# Nanobody design against a Chloroflexota four helix bundle protein

The target is a four helix bundle protein from unclassified Chloroflexota.

Target sequence: MGQALAPPQKAIHSYEDIEAFQRAMTLLKPIHELALSLPDYERFDLASQMRRACKSIPANIAEGYGKKRSAKDFRSYLANALGSTNELLVHLQIAQSLGYIKVEESETLIDDYRIVGKQLTRLMERWR

Starting nanobody, numbered sequentially rather than by an antibody scheme: QVQLQESGGGLVQAGSSLRLACAATGSISSIFYMGWYRQAPGKQRGMVAIIFSWGRTKYADSVKGRFTISRDNAKNTVYLQMNSLKPEDTATYYCHANAFGSDGGDGRLQDYWGQGTQVTVSS

Folding the sequences together gives this model.
């Protein structure tokens, strides 16, 4: 591993330094607010699933970082975080399709979670 | 109820700057996003700039690089800095908020609009 063909990455000294973690944390509050705006009959269904999925993303990143000496283990947890990211994207699309939320309420959150997904994929590809 | 008060409009020459402000007051529990829409005579109201509660911004292509939206979270106030104004920016500018009103029945996000402020840009 003596070749540096790309610019050095920003140093990671804690899971809190991971860009995907930072972005996922900033999105927790707007997801919880959007979930609150769903009809009452969704409180323990779609809304609950949205709340669980958005928390799972930073939690899996942090847990995987604790096992980072094994690249395989870290990447497995990052893949779980990516899975939860995709799940949440689907929940937002479902809420929009059912008419619970408007495009303006969902579109920018969807775009930001796509960025989280790209950041997770890039981290998985580079972690050895 | 919820009130949006715009300020800062006026008549200016092309190339000038203006800064719009919009304060949200009244029975608001939280704001999901705020922004500015504009409507010229005979046109539909269109988005100009939006700022979301987590800081993400969105701009119409026609104003990118010239307009900047910002927010003072402590005061539920947004600002639109409009630089390099052009005659085609002439319109009534409306403040908009998508927010929870504390007097709403279902706890749903609602849309609130200001009365509008005129911006006129002369050649």

All structures and outcomes here come from computation, and none is a measurement.

## CDR1 and CDR3 around the target's Glu105

Round 1 makes the CDR1 change Phe32Ile, and predicted engagement of the target wanes sharply. The binder's Phe32 lies against the target's Pro30, Glu33, Leu34 and Glu105, whereas the variant cannot be placed reliably. A smaller, branched side chain probably cannot cover this patch as a flat ring does. The starting design remains the template, the best design so far and the basis for the next change.

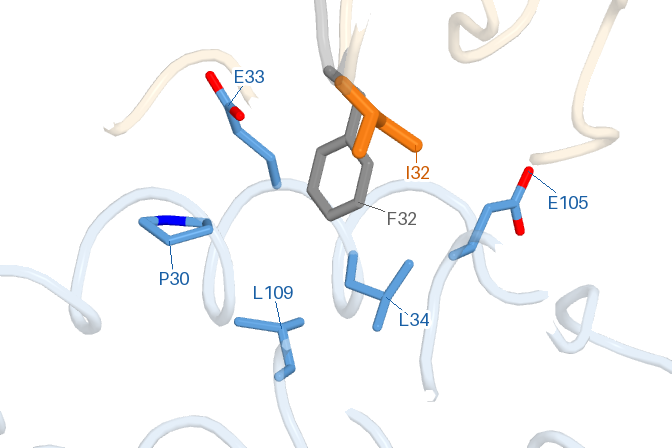
Phe32Ile laid onto the earlier pose near target Pro30, Glu33, Leu34 and Glu105, with the old side chain gray, the new one orange and target residues blue. Dashes in these pictures mark polar contacts in a single prediction; the discussion ignores those that don't recur across predictions.

In round 2, what Asn98Arg in CDR3 produces is tighter predicted binding. Asn98 hydrogen-bonds to the target's Glu105. Arginine forms a salt bridge there instead and rests against the target's Lys102, despite their like charges. The binder's Arg56 also gains a salt bridge to the target's Asp111, while the binder's Tyr33 and Leu109 lose their packing against target Glu104 and Glu105, respectively. The new charge pairs plausibly outweigh these costs, and the variant becomes the template.

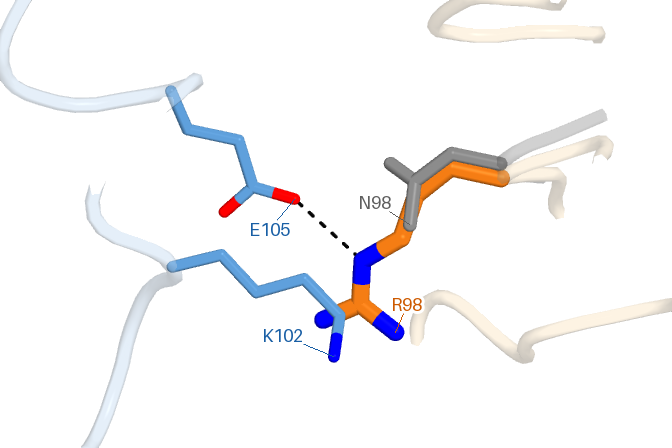
Asn98Arg with target Lys102 and Glu105.

Round 3's CDR3 change, Leu109Val, greatly weakens modelled binding. The binder's Leu109 sits against the target's Ser37, and with valine no dependable complex emerges. Valine is shorter and branches close to the backbone, so it may fall short of the target or disturb the loop.

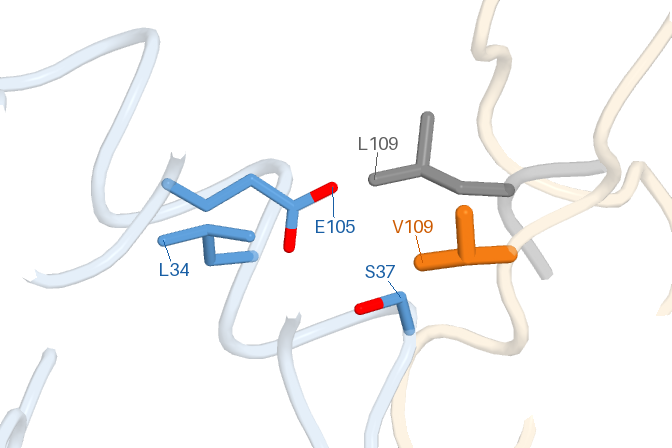
Leu109Val laid onto the earlier pose near target Leu34, Ser37 and Glu105.

With Phe32Tyr in round 4, predicted engagement falls steeply. The ring that covers the target's Pro30, Glu33, Leu34 and Glu105 is retained, yet the binder's placement becomes uncertain. The only addition is a hydroxyl, which suggests that the site has little room for extra length or a buried polar group.

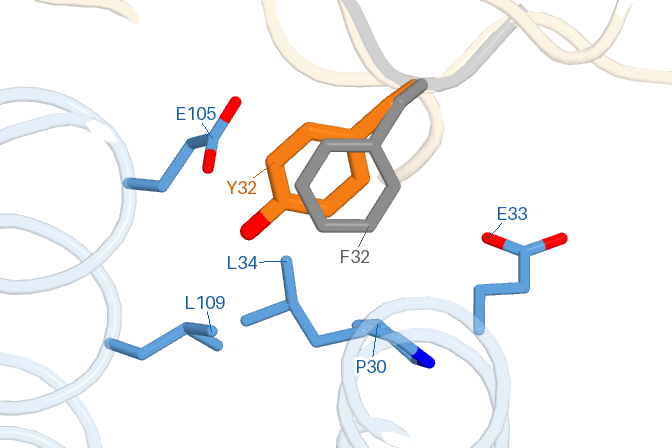
Phe32Tyr laid onto the earlier pose near target Pro30, Glu33, Leu34 and Glu105.

## The CDR3 rim and the target's Pro30 patch

What Arg108Lys produces in round 5 is essentially unaltered predicted binding. In the template, this CDR3 arginine only grazes the target from Ser37 to Asp40. Lysine settles against Ser37, hydrogen-bonds to the Leu38 backbone and forms a salt bridge with Asp40. These contacts bring no clear gain, perhaps because water competes for polar groups at the rim. The template keeps arginine.

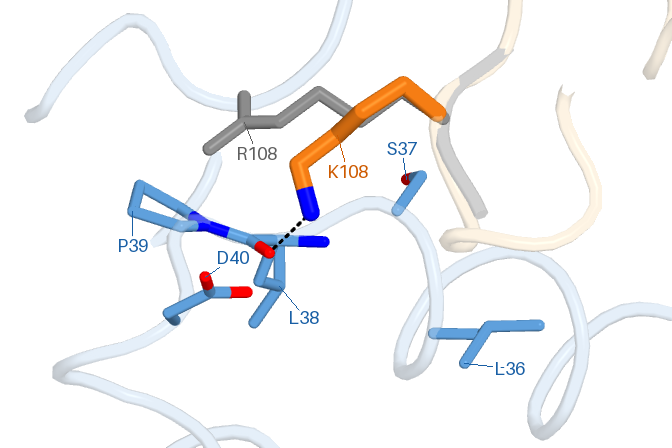
Arg108Lys with target Ser37, Leu38, Pro39 and Asp40.

Round 6 returns to Phe32Ile in CDR1, now alongside Arg98, and the change severely weakens predicted binding. The nanobody adopts a different pose, with Ile32 touching the target's Gln22 instead of the patch around Pro30 and Leu34. Phenylalanine appears to help fix the orientation of the whole binder.

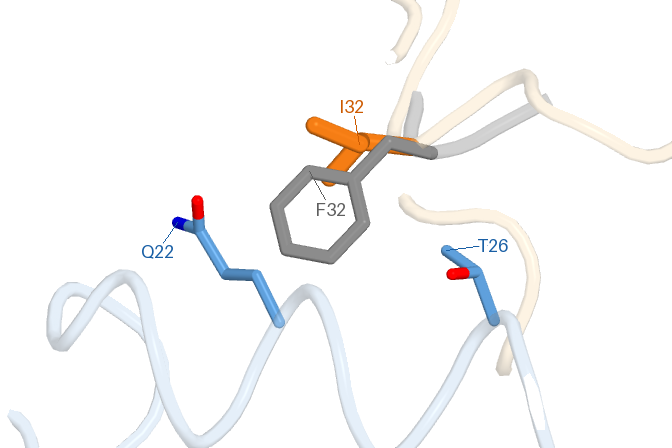
Phe32Ile with target Gln22 and Thr26, the old binder laid onto the new pose.

Modelled engagement by the Leu109Phe variant declines in round 7. Where the binder's leucine meets only the target's Ser37, phenylalanine also reaches Glu33 and Leu34, and the binder's Arg98 gains packing against target Glu105. The added contacts do not explain the loss. Taken with valine, the result suggests that leucine's size and shape matter more than contact area.

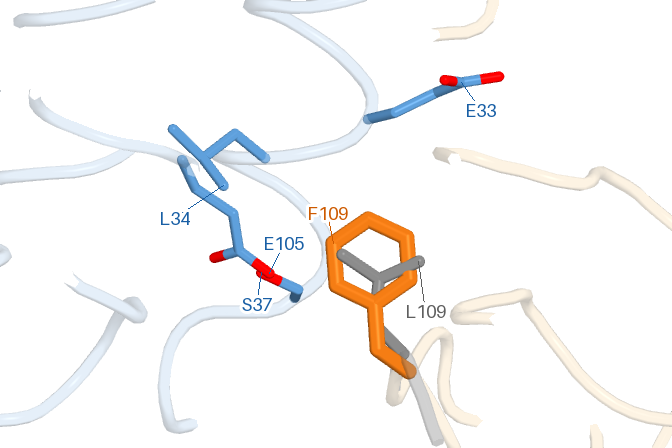
Leu109Phe with target Glu33, Leu34, Ser37 and Glu105.

In round 8, Arg108Ile produces weaker predicted binding. Arginine's light touch on the target's Ser37 to Asp40 gives way to no lasting contact. Since lysine is tolerated, a long, positive side chain probably suits the neighborhood of Asp40 better than a short hydrocarbon.

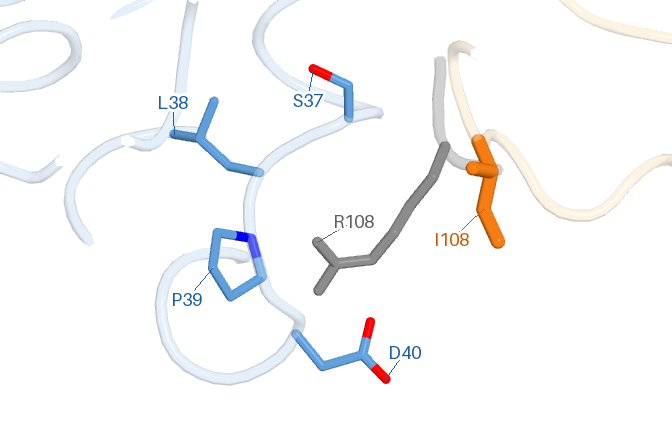
Arg108Ile with target Ser37, Leu38, Pro39 and Asp40.

Round 9's CDR3 change, Asp111Leu, greatly weakens computed binding. The binder's Asp111 forms a salt bridge with the target's Lys102, and the leucine variant has no trustworthy pose. Leucine is similar in shape but uncharged, so it likely leaves the lysine without a partner, close to the binder's positive Arg98.

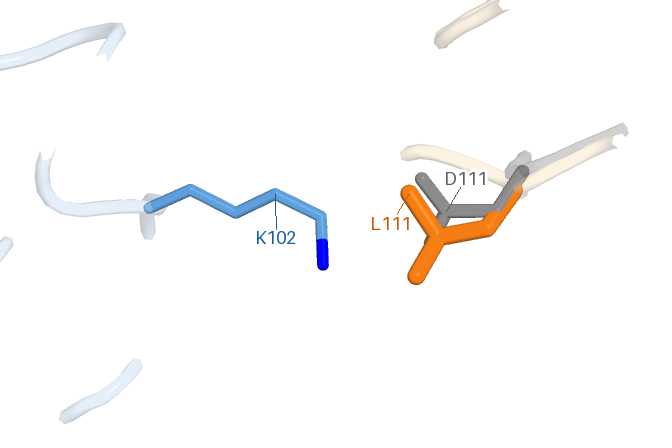
Asp111Leu laid onto the earlier pose near target Lys102.

Predicted engagement drops with Phe32Arg in round 10. Like phenylalanine, arginine lies against the target's Pro30, Leu34 and Glu105, and it adds salt bridges to Glu33 and Glu105 and a hydrogen bond to the Pro30 backbone. Elsewhere, the binder's Phe52, Arg56 and Lys58 gain packing against target Glu105, Asp112 and Glu104, respectively.

However, the binder's Arg98 loses its bridge to target Glu105, its Arg56 loses the bridge to target Asp111, and its Trp54 leaves target Leu27. The new arginine may compete with Arg98 for the same glutamate while fitting the nonpolar patch less well than the ring.

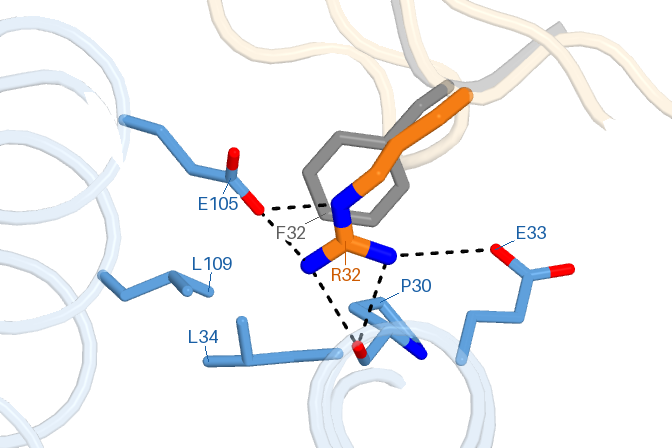
Phe32Arg with target Pro30, Glu33, Leu34 and Glu105.

## The charged patch at the target's Lys102 and Glu105

What the CDR1 change Tyr33Arg produces in round 11 is much weaker predicted binding. The template's Tyr33 leans on the target's Glu105 and hydrogen-bonds to it, while the arginine variant yields no reliable arrangement. A positive charge could pair with that glutamate, but the binder's Arg98 already does, and the target's Lys102 is nearby. Another long cation may crowd the site.

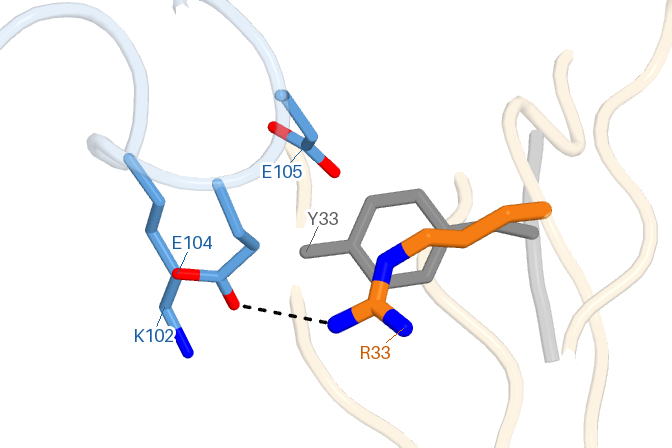
Tyr33Arg with target Lys102, Glu104 and Glu105.

At the same CDR1 position, round 12's Tyr33Lys sharply weakens modelled binding. Tyrosine's hydrogen bond and packing with the target's Glu105 are given up, and the complex is too uncertain to show what replaces them. Lysine is slimmer than arginine but shares its charge and long reach, so the same explanation may apply.

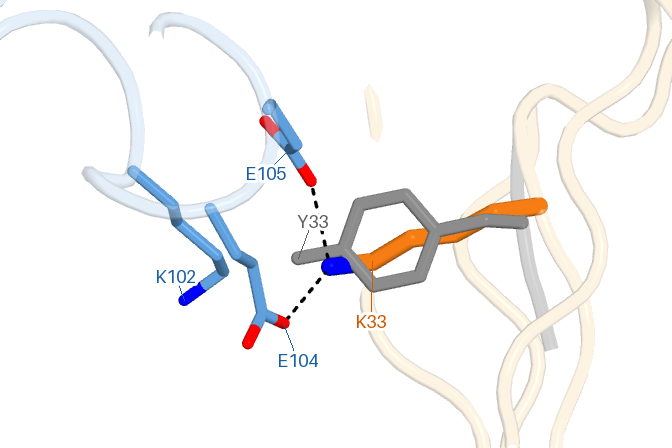
Tyr33Lys with target Lys102, Glu104 and Glu105.

Predicted engagement by the Arg98Gln variant falls far below the template's in round 13. Glutamine cannot reproduce arginine's salt bridge to the target's Glu105, and the model finds no convincing placement, even though the like-charge encounter with target Lys102 is removed. With both asparagine and glutamine trailing arginine, the positive charge seems to be what this position needs, possibly helped by length.

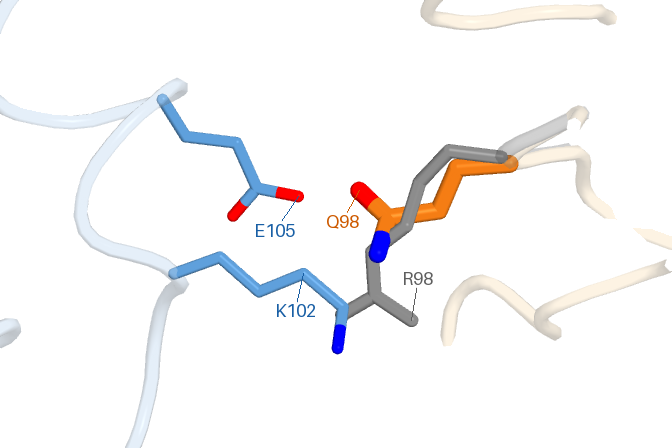
Arg98Gln laid onto the earlier pose near target Lys102 and Glu105.

Round 14's Asp111Asn produces far weaker predicted binding. The binder's salt bridge to the target's Lys102 dwindles to a glancing contact. Asparagine preserves aspartate's size and polarity, so this change points to the negative charge more directly than leucine does.

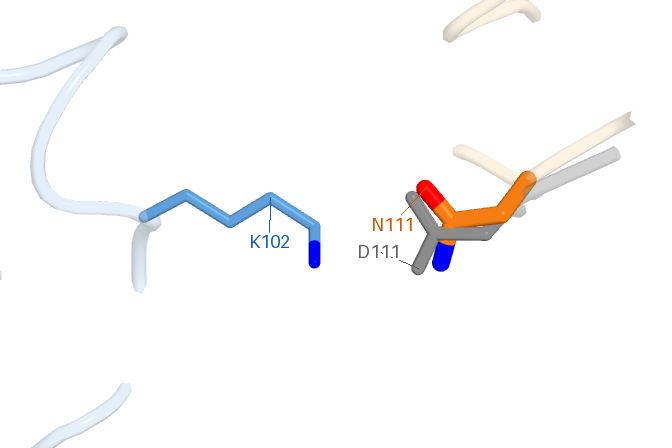
Asp111Asn with target Lys102.

## Aromatic side chains across the three loops

In round 15, the CDR3 change Phe100Tyr weakens predicted binding. Phe100 rests against the target's Glu33 and Leu36. Tyrosine stays on Glu33 and hydrogen-bonds to its backbone, but loses Leu36. The binder's Arg108 meanwhile gains hydrogen bonds to the backbone of target Ser37 and Leu38 and a salt bridge to Asp40. These polar gains apparently do not repay the lost nonpolar contact.

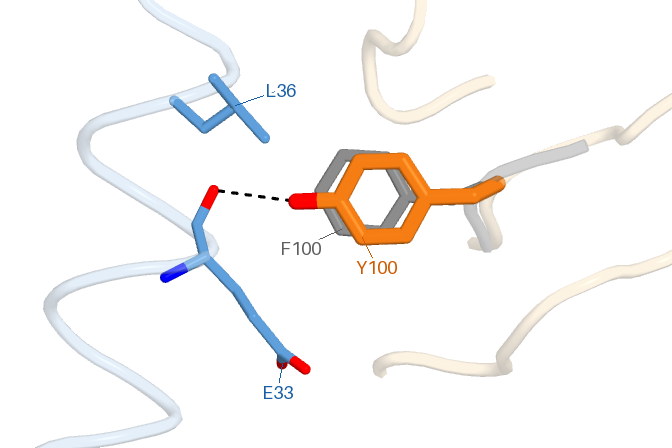
Phe100Tyr with target Glu33 and Leu36.

Modelled engagement wanes drastically with Trp54Ile in round 16. This CDR2 tryptophan spans the target's Leu27, Pro30 and Leu109 and hydrogen-bonds to its Asp112. The isoleucine variant cannot be positioned with any certainty, probably because it offers neither the broad ring nor a side-chain hydrogen-bond donor.

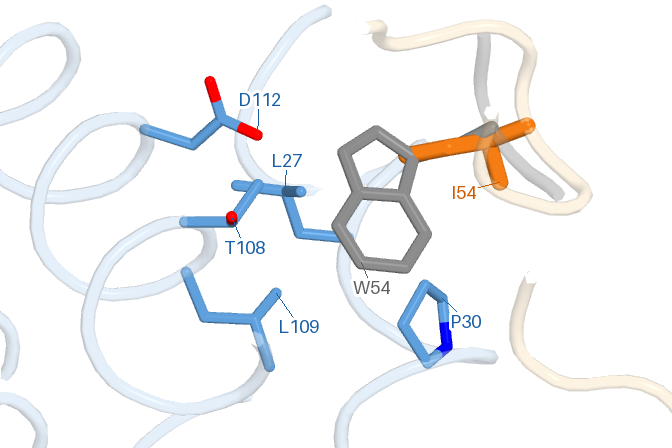
Trp54Ile laid onto the earlier pose near target Leu27, Pro30, Leu109 and Asp112.

What Tyr33Ser produces in round 17 is much tighter predicted binding. Tyrosine's hydrogen bond and packing with the target's Glu105 disappear, and serine makes no persistent contact of its own. The gains lie elsewhere: the binder's Phe52 meets target Glu105, its Lys58 meets Glu104, and its Arg108 hydrogen-bonds to the Leu38 backbone. A small residue may let the surrounding surfaces settle together, which also fits the poor showing of long arginine and lysine here. This variant becomes the template.

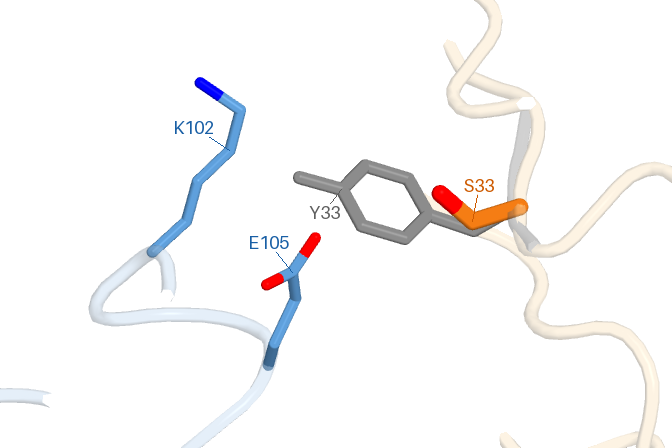
Tyr33Ser with target Lys102 and Glu105.

Round 18's CDR2 change, Trp54Leu, greatly weakens predicted binding. Tryptophan's contacts with the target's Leu27, Pro30, Leu109 and Asp112 give way to an unreliable pose. As with isoleucine, hydrophobicity alone seems insufficient, although neither change separates the value of the ring from that of its hydrogen bond.

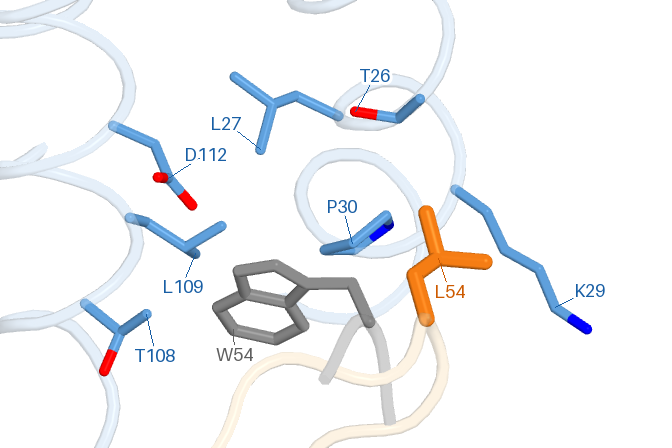
Trp54Leu with target Leu27, Pro30, Leu109 and Asp112.

## What the target wants from a binder

The best design carries Tyr33Ser/Asn98Arg. Its modelled interface is confident, and its predicted binding is far stronger than that of the starting nanobody.

Final sequence: QVQLQESGGGLVQAGSSLRLACAATGSISSIFSMGWYRQAPGKQRGMVAIIFSWGRTKYADSVKGRFTISRDNAKNTVYLQMNSLKPEDTATYYCHARAFGSDGGDGRLQDYWGQGTQVTVSS

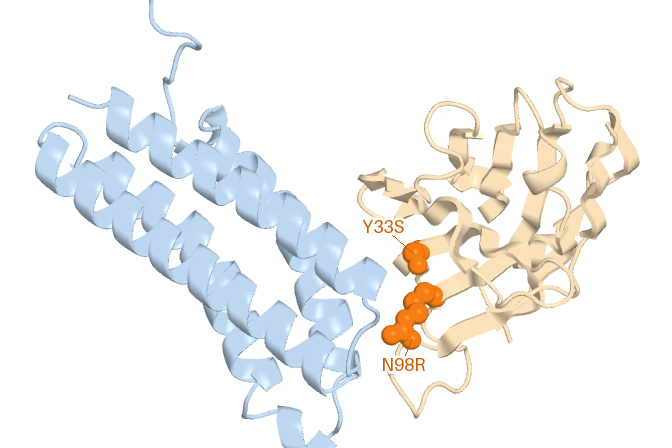
The whole final complex, with the target pale blue, the binder pale orange and the side chains that differ from the start as orange spheres.

The predictions favor aromatic side chains over the target's nonpolar patches: Phe32 on Pro30 and Leu34, Trp54 across Leu27, Pro30 and Leu109, and Phe100 against Glu33 and Leu36. The binder's own Leu109, beside target Ser37, does better than either a smaller or a larger replacement.

They also favor matched charges, with the binder's Arg98 facing target Glu105 and the binder's Asp111 facing target Lys102. Binder position 108, near target Asp40, accepts arginine or lysine, and position 33 does best with a small serine. The binder's Arg56 and Lys58 pair with target Asp112 and Glu107 in the final model, though neither is tested by a change.

The predictions argue against aliphatic replacements at binder positions 32 and 54, hydroxyls on Phe32 or Phe100, neutral residues at 98, 108 or 111, and added positive charge at 32 or 33. Extra contacts at the changed residue are a poor guide by themselves, since the modelled fit can improve when a side chain gives up its contacts and its neighbors gain new ones.